The target is the BON domain of the uncharacterized protein DR_0888 from Deinococcus radiodurans.

Target sequence: FGKSTADRVKDAFKANPVLAPLGLEVQESRGTVKVTGEVARQSQIGLINAVAGGINGVKNIDVSGVTVLQ

Starting minibinder sequence: SAEEQLRLRQRYVESFVASIKSDGAADDPEVQKQFKEAIVEMLRNMTDPDEGRQLIEFVKELAEKYPEAAELLRELVGLLEEALAEQIAERARQ

All structures here are computed, and every effect on binding is an estimate from them, untested by experiment.

We begin with A25Y+Q34L. The binder's loop residue Ala25 grazes target Arg41 and Ser43, while Gln34, on helix 2, hydrogen-bonds to target Asn16 and lies against Pro17, Val18 and Leu47. After these mutations, the binder is predicted to hold the target more loosely than the starting design, which remains the incumbent, our best so far. Leu34 keeps the packing but cannot make the hydrogen bond, and Tyr25 finds no stable partner. Nearby bonds to target Arg41 and Ser43 also go, so either mutation could be responsible.

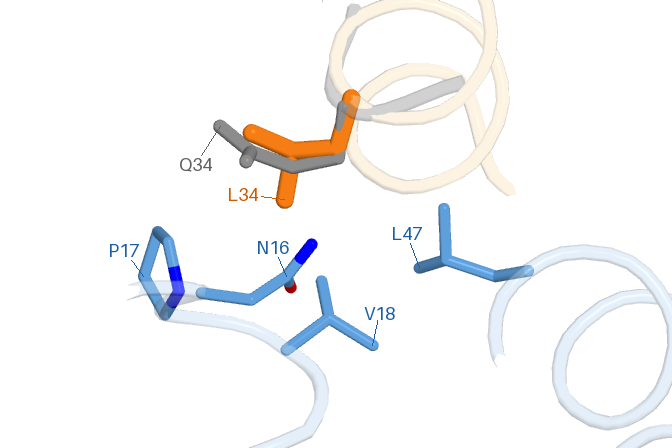
Q34L beside target Asn16, Pro17, Val18 and Leu47, with the old side chain gray, the new one orange and target residues blue. Here and below, any dashes link polar atoms that lie close in one sampled model; the text goes by what most predictions agree on, which may be fewer bonds.

In R9F+D23K+G24Y, the binder's Arg9, on helix 1, starts out hydrogen-bonded to target Asn56 and the Gly53 backbone. Its Asp23 bonds to the target backbone at Gln42 and Ser43, and its Gly24 backbone to target Arg41. Next to the incumbent, this variant is predicted to bind far worse. It cannot be placed reliably on the target, so there are no new contacts to read. I suspect the loss of polar anchors, along with a positive lysine arriving near target Arg41.

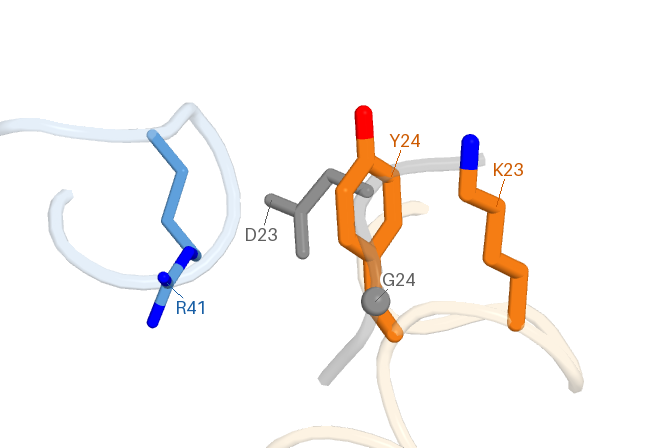
D23K+G24Y near target Arg41, with the old binder laid onto the new pose.

N45W replaces a helix 2 asparagine that bonds to the backbone of target Gly54 and, through its own backbone, to Asn56. In silico, affinity declines relative to the incumbent. Trp45 only brushes those residues, and neither bond survives. A small polar side chain probably fits this target loop better than a bulky indole.

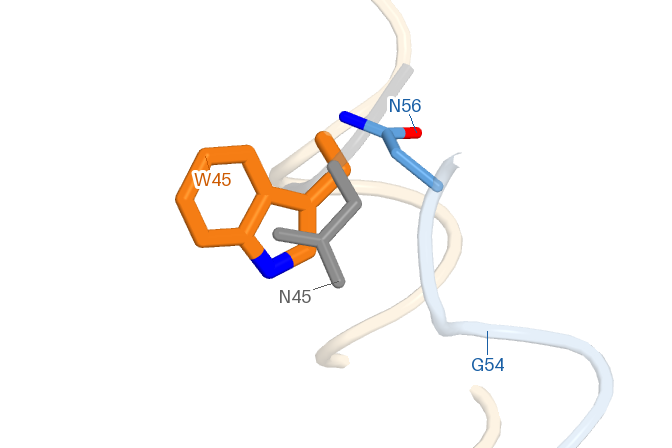
N45W with target Gly54 and Asn56.

Y12N changes a helix 1 tyrosine that rests on target Asn49 and Ile61 and bonds to the Ile61 backbone. The prediction marks this as probably a slightly worse binder. Asn12 gives up Ile61 but bonds to the Asn49 backbone, while the binder's Leu8 picks up target Val58 and Ile61. That compensation may keep the cost small, though the binder's Gln5 and Arg9 also lose bonds to the target backbone.

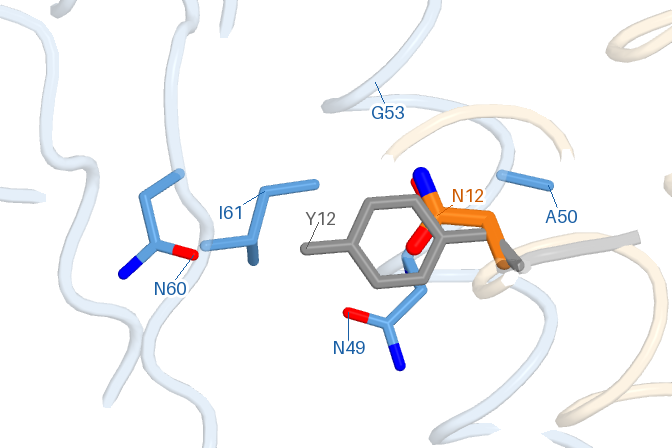
Y12N among target Asn49, Ala50, Gly53, Asn60 and Ile61.

F16Y adds a hydroxyl to a helix 1 ring lying on target Ser43 and Gly46. Following this mutation, the binder is expected to bind more tightly, and the variant becomes the incumbent. Tyr16 now covers target Gly46, Leu47 and Ala50, and the binder's Ser19 meets target Gln42, although Gly24 loses its bond to the target. No hydrogen bond appears for the hydroxyl, so the gain likely comes from how the ring sits on the target helix, where glycine and alanine leave room for a flat side chain.

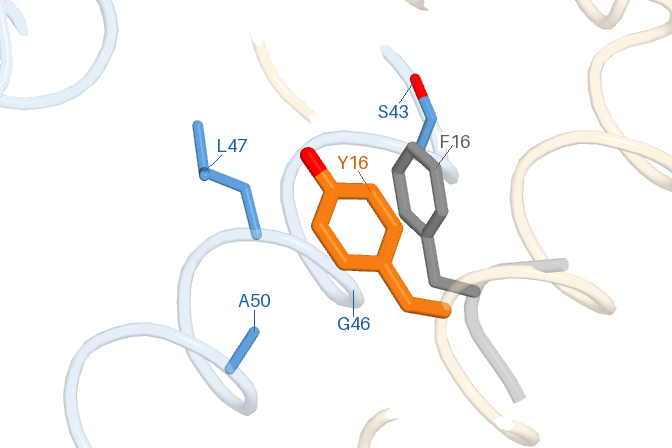
F16Y against target Ser43, Gly46, Leu47 and Ala50.

Y12F removes the hydroxyl from the binder's Tyr12, which still contacts target Asn49 and bonds to the Ile61 backbone. After Y12F, the modeled binder holds on about as tightly as the incumbent, which stays. Phe12 lies against target Asn49, Gly53 and Ile61 without the hydrogen bond, suggesting that this bond contributes little on balance.

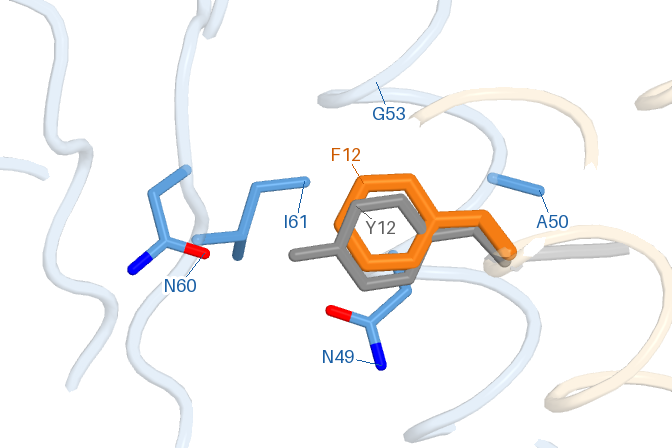
Y12F with target Asn49, Gly53, Ile61 and their neighbors.

Y16H+I20Y+Q34Y alters the binder's Tyr16, seated on target Gly46, Leu47 and Ala50; its Ile20, which skims Ser43; and its Gln34, now against Val18. Next to the incumbent, this variant is predicted to bind equally well, and it is not kept. His16 retains only Gly46, Tyr20 makes no lasting contact, and Tyr34 spreads over target Pro17, Val18 and Leu47. Packing gained on helix 2 may offset packing lost on helix 1, but the effects cannot be separated.

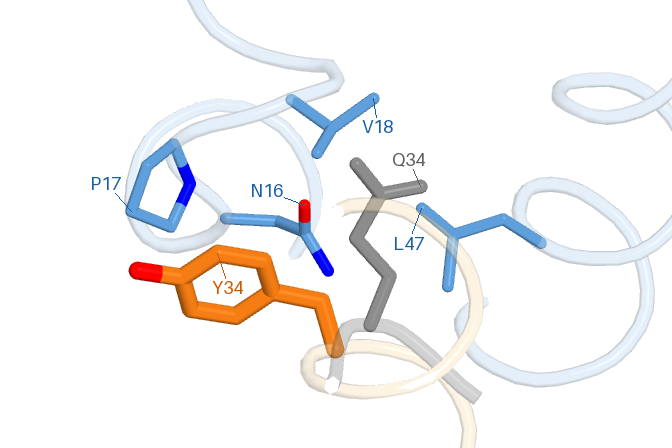
Q34Y beside target Asn16, Pro17, Val18 and Leu47.

R9S+Y12S+D23Y runs along helix 1. In the incumbent, Arg9 bonds to target Gly53, Gly54 and Asn56, Tyr12 sits on target Asn49 and Ile61, and Asp23 combines a salt bridge to target Arg41 with bonds to Gln42 and Ser43. Computed affinity falls below the incumbent's. Ser9 no longer engages the target, Ser12 bonds to the Asn49 backbone and touches Ala50, and Tyr23 holds only Gln42. Lost reach at position 9 and lost charge at position 23 are plausible causes.

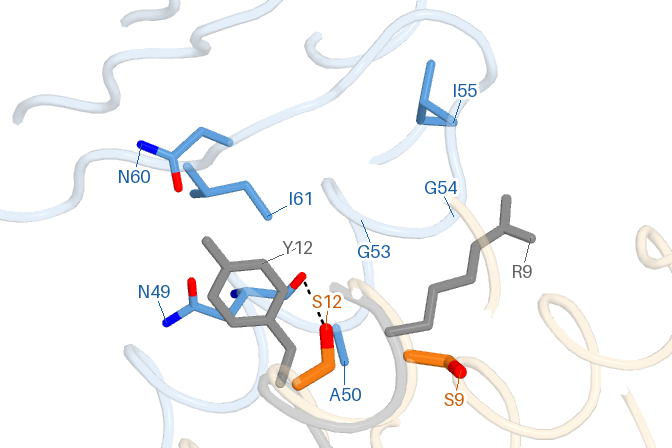
R9S+Y12S with target residues including Asn49, Ala50, Gly53, Gly54 and Ile61.

Q5T+R9T puts threonines in place of the binder's Gln5, bonded to the target's Val58 backbone, and Arg9, bonded to its Gly53, Gly54 and Asn56. This reads as probably a far worse binder in the prediction. Neither threonine keeps a stable contact, and the binder's Leu8 slips off target Lys59, as Tyr16 does off Gly46. Threonine seems too short to bridge the gap, and its branched side chain is also less comfortable in a helix.

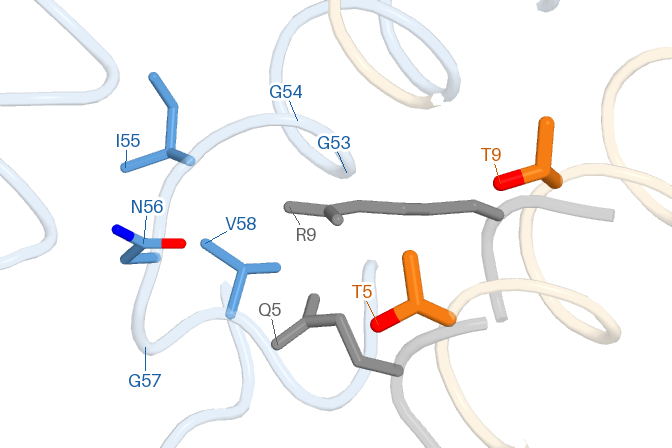
Q5T+R9T opposite the target stretch from Gly53 to Val58.

A38Y replaces a helix 2 alanine in light contact with target Leu47, Ala50 and Val51. Following A38Y, the binder is expected to bind far less tightly than the incumbent. No dependable bound arrangement emerges. The likely reading is that helix 2 passes too close to the target here to accommodate a ring, so light contact need not mean spare room.

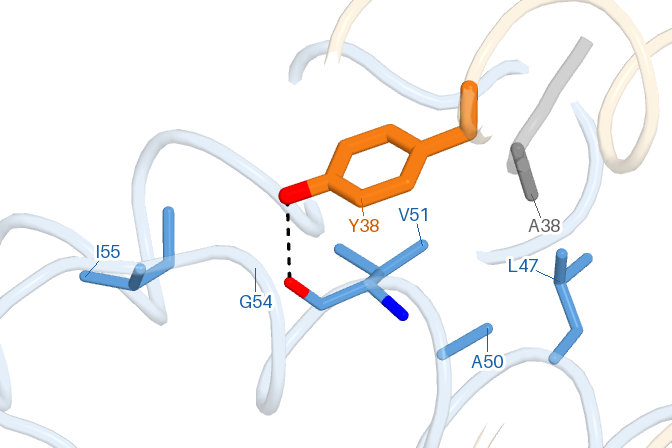
A38Y facing target Leu47, Ala50, Val51, Gly54 and Ile55.

K65E+R74K changes binder residues on helices 3 and 4, neither in regular contact with the target. With these mutations, the binder is predicted to hold on more loosely than the incumbent. The new side chains also stay off the interface, yet the binder's Gln5 and Arg9 lose hydrogen bonds while other contacts form. Any effect is presumably indirect, and the contacts do not explain how it arises.

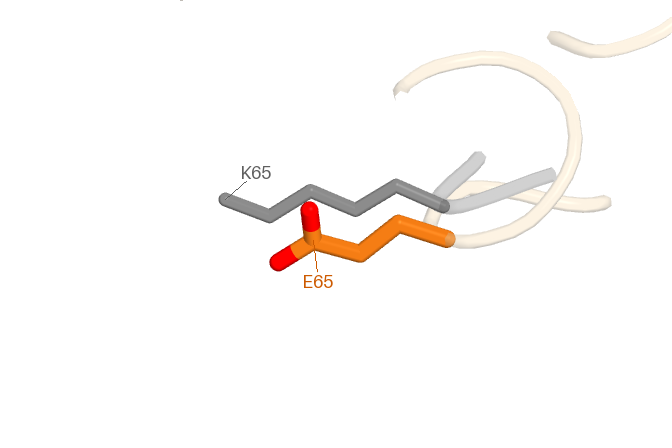
K65E, with no target residue close enough to draw.

S15Q+P49A+A69M involves the binder's Ser15, which just reaches target Asn49 from helix 1, and its Pro49 and Ala69, which lie off the interface in helix 3 and a loop. Next to the incumbent, the variant is predicted to bind better, and all three mutations are carried forward. Gln15 still only grazes Asn49, and the other two find no target partner. The contacts offer no explanation, though a steadier binder fold is conceivable, since glutamine and alanine are good helix formers.

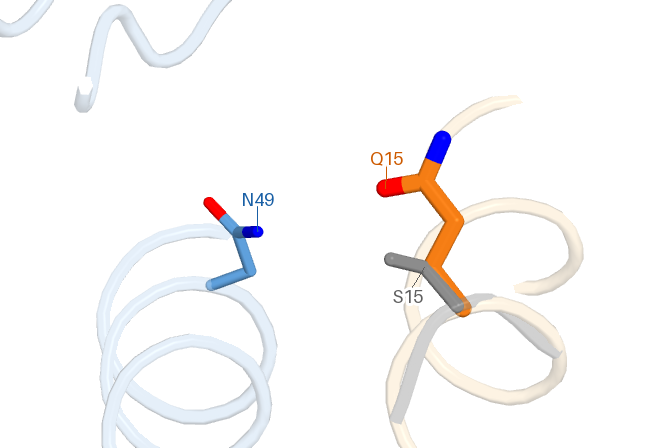
S15Q beside target Asn49.

Y12A+F58H removes the binder ring that lies on target Asn49 and Ile61, along with its backbone hydrogen bond, and changes a helix 3 phenylalanine outside the interface. In silico, affinity improves over the incumbent, and this variant takes its place. Ala12 still touches Asn49, the binder's Leu8 takes up Ile61, and His58 stays clear of the target. Leu8 made a similar move with Y12N, which fared slightly worse, so alanine's stronger helix preference may matter. The background differs, however, and F58H could equally deserve the credit.

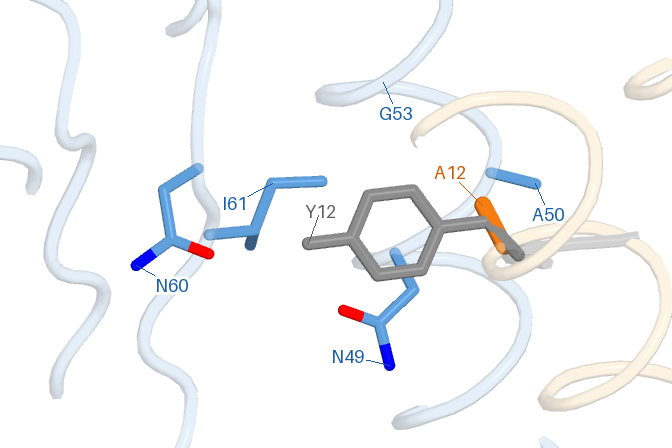
Y12A among target Asn49, Ala50, Gly53, Asn60 and Ile61.

Q34R lengthens a helix 2 side chain that leans on target Val18 and gives it a charge. The computed verdict is probably a neutral change, so the incumbent stays. Arg34 adds contact with target Pro17, while the binder's Asp23 loses its salt bridge and its Asn45 loses the bond to target Asn56. These may cancel, or the position may simply tolerate a long side chain.

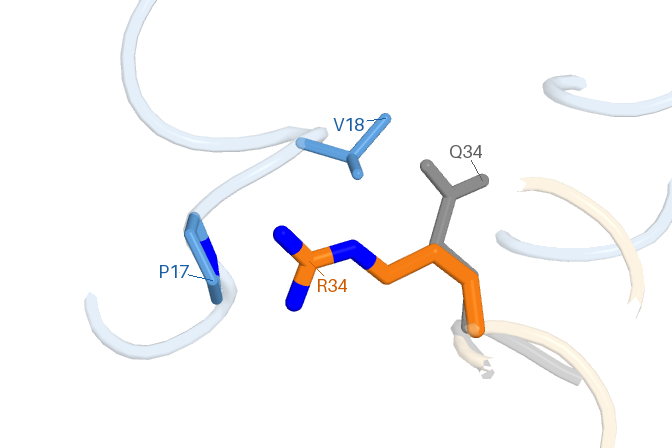
Q34R with target Pro17 and Val18.

I20T alters a helix 1 isoleucine at the fringe of target Ser43. Following this mutation, the binder is expected to bind less tightly than the incumbent. Thr20 touches Ser43 just as faintly, but the binder's Asp23 loses its bond to the target's Gln42 backbone, despite gains elsewhere. Perhaps the larger hydrophobic side chain helps position this end of the helix.

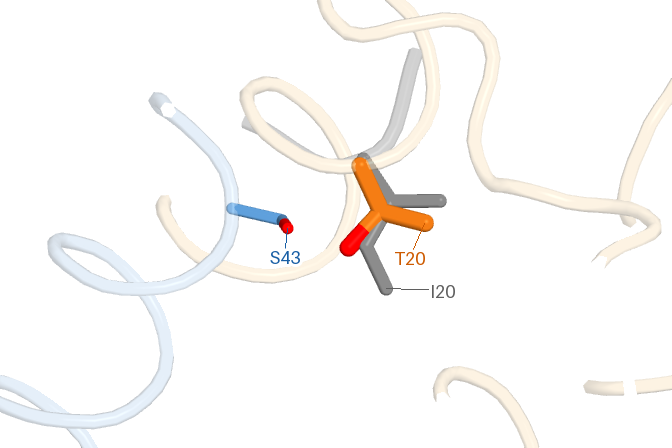
I20T near target Ser43.

S22A+P67E changes the binder's Ser22, in glancing contact with target Gln42, and Pro67, in a loop off the interface. After both mutations, the modeled grip is about as tight as the incumbent's, and neither is kept. Ala22 brushes Gln42 much as serine did, and Glu67 has no target partner, although the binder's Asn45 loses its bond to target Asn56. The serine hydroxyl appears dispensable.

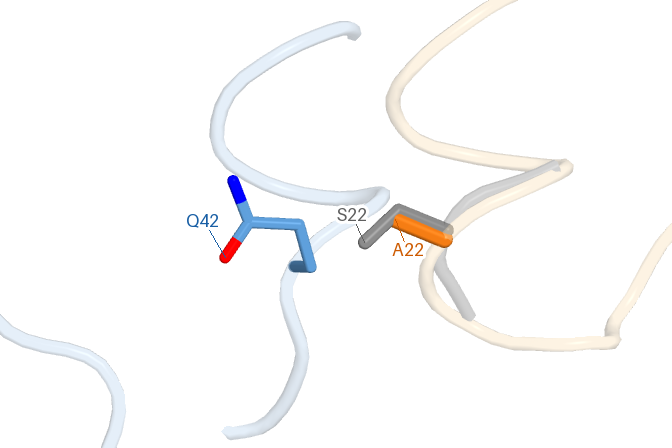
S22A near target Gln42.

In L8S+D23S+D28Q, the binder's Leu8 starts against target Val58, Lys59 and Ile61. Its Asp23 and loop residue Asp28 both form salt bridges with target Arg41, and Asp23 also bonds to Gln42 and Ser43. Beside the incumbent, this variant is predicted to bind far worse. Ser8 bonds to the Val58 and Lys59 backbone but loses Ile61, Ser23 merely touches Gln42, and Gln28 hydrogen-bonds to Arg41. The new bonds apparently cannot replace hydrophobic packing and charge pairing, and the binder's Asn45 lets go of its partners too.

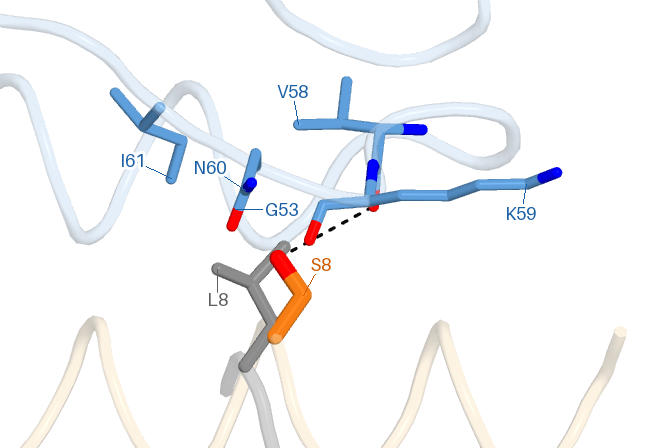
L8S with target Gly53, Val58, Lys59, Asn60 and Ile61.

Q15W+D23H+V31S changes the binder's Asp23, engaged with target Arg41, Gln42 and Ser43, plus two marginal residues: Gln15 by target Asn49, and Val31 by Arg41 and Ser43. Computed affinity drops far below the incumbent's. Trp15 reaches target Ile45, Gly46 and Val63, but His23 keeps only Gln42, Ser31 stays marginal, and the binder's Tyr16 leaves target Leu47 and Ala50. Losing the carboxylate probably hurts, and the tryptophan may displace its neighbor Tyr16.

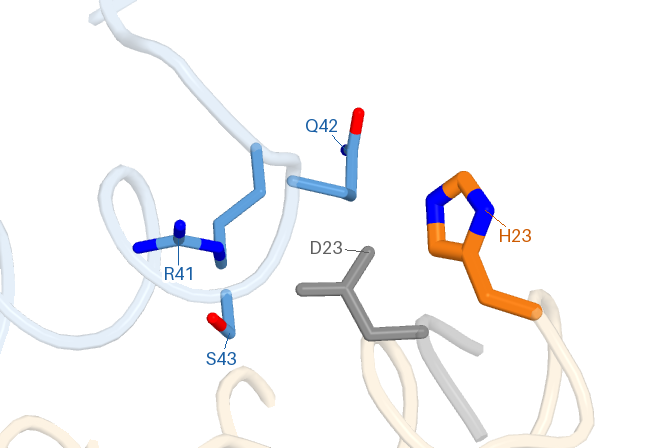
D23H beside target Arg41, Gln42 and Ser43.

A25L+L76V enlarges the binder's loop alanine that skims target Arg41 and trims a helix 4 leucine outside the interface. This is predicted to be a roughly neutral change, and the incumbent stands. Leu25 only grazes Arg41 and Ser43, and Val76 stays off the target. The salt bridges to Arg41 disappear while contacts form with target Asn49, Gly57 and Asn60, which suggests that those bridges can be traded away.

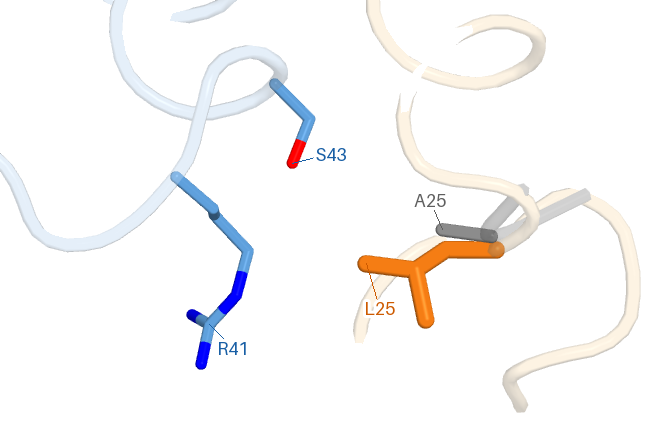
A25L near target Arg41 and Ser43.

The best design overall is therefore Y12A+S15Q+F16Y+P49A+F58H+A69M, predicted to bind far better than the starting design, with a confidently modeled interface.

Final sequence: SAEEQLRLRQRAVEQYVASIKSDGAADDPEVQKQFKEAIVEMLRNMTDADEGRQLIEHVKELAEKYPEMAELLRELVGLLEEALAEQIAERARQ

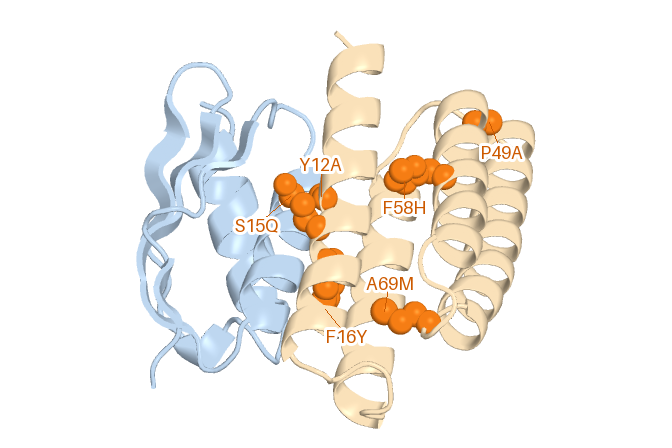
The whole final complex, with the target pale blue, the binder pale orange and side chains that differ from the start as orange spheres.

The predictions favor a binder that covers the target helix from Gly46 to Gly54 and is anchored by polar contacts at either end. In the middle, they prefer tyrosine at binder position 16, the only improvement isolated by a single mutation, with Met42 against target Ala50 and Gly54 and a small residue at binder position 38. Position 12 needs no ring, and alanine serves when the hydrophobic Leu8 covers target Val58, Lys59 and Ile61.

At one end, the binder's long Arg9 and compact Asn45 hydrogen-bond to target Gly53, Gly54 and Asn56. At the other, its Asp23 caps the target helix at Gln42 and Ser43 and joins Asp28 in pairing with target Arg41. Those hydrogen bonds look more important than the salt bridges, which neutral variants can lose. Every variant replacing Arg9 or Asp23 is predicted to bind worse, although each carries other mutations too. The predictions argue against shortening or recharging these anchors, against bulky rings at binder positions 38 and 45, and against threonine in place of Ile20.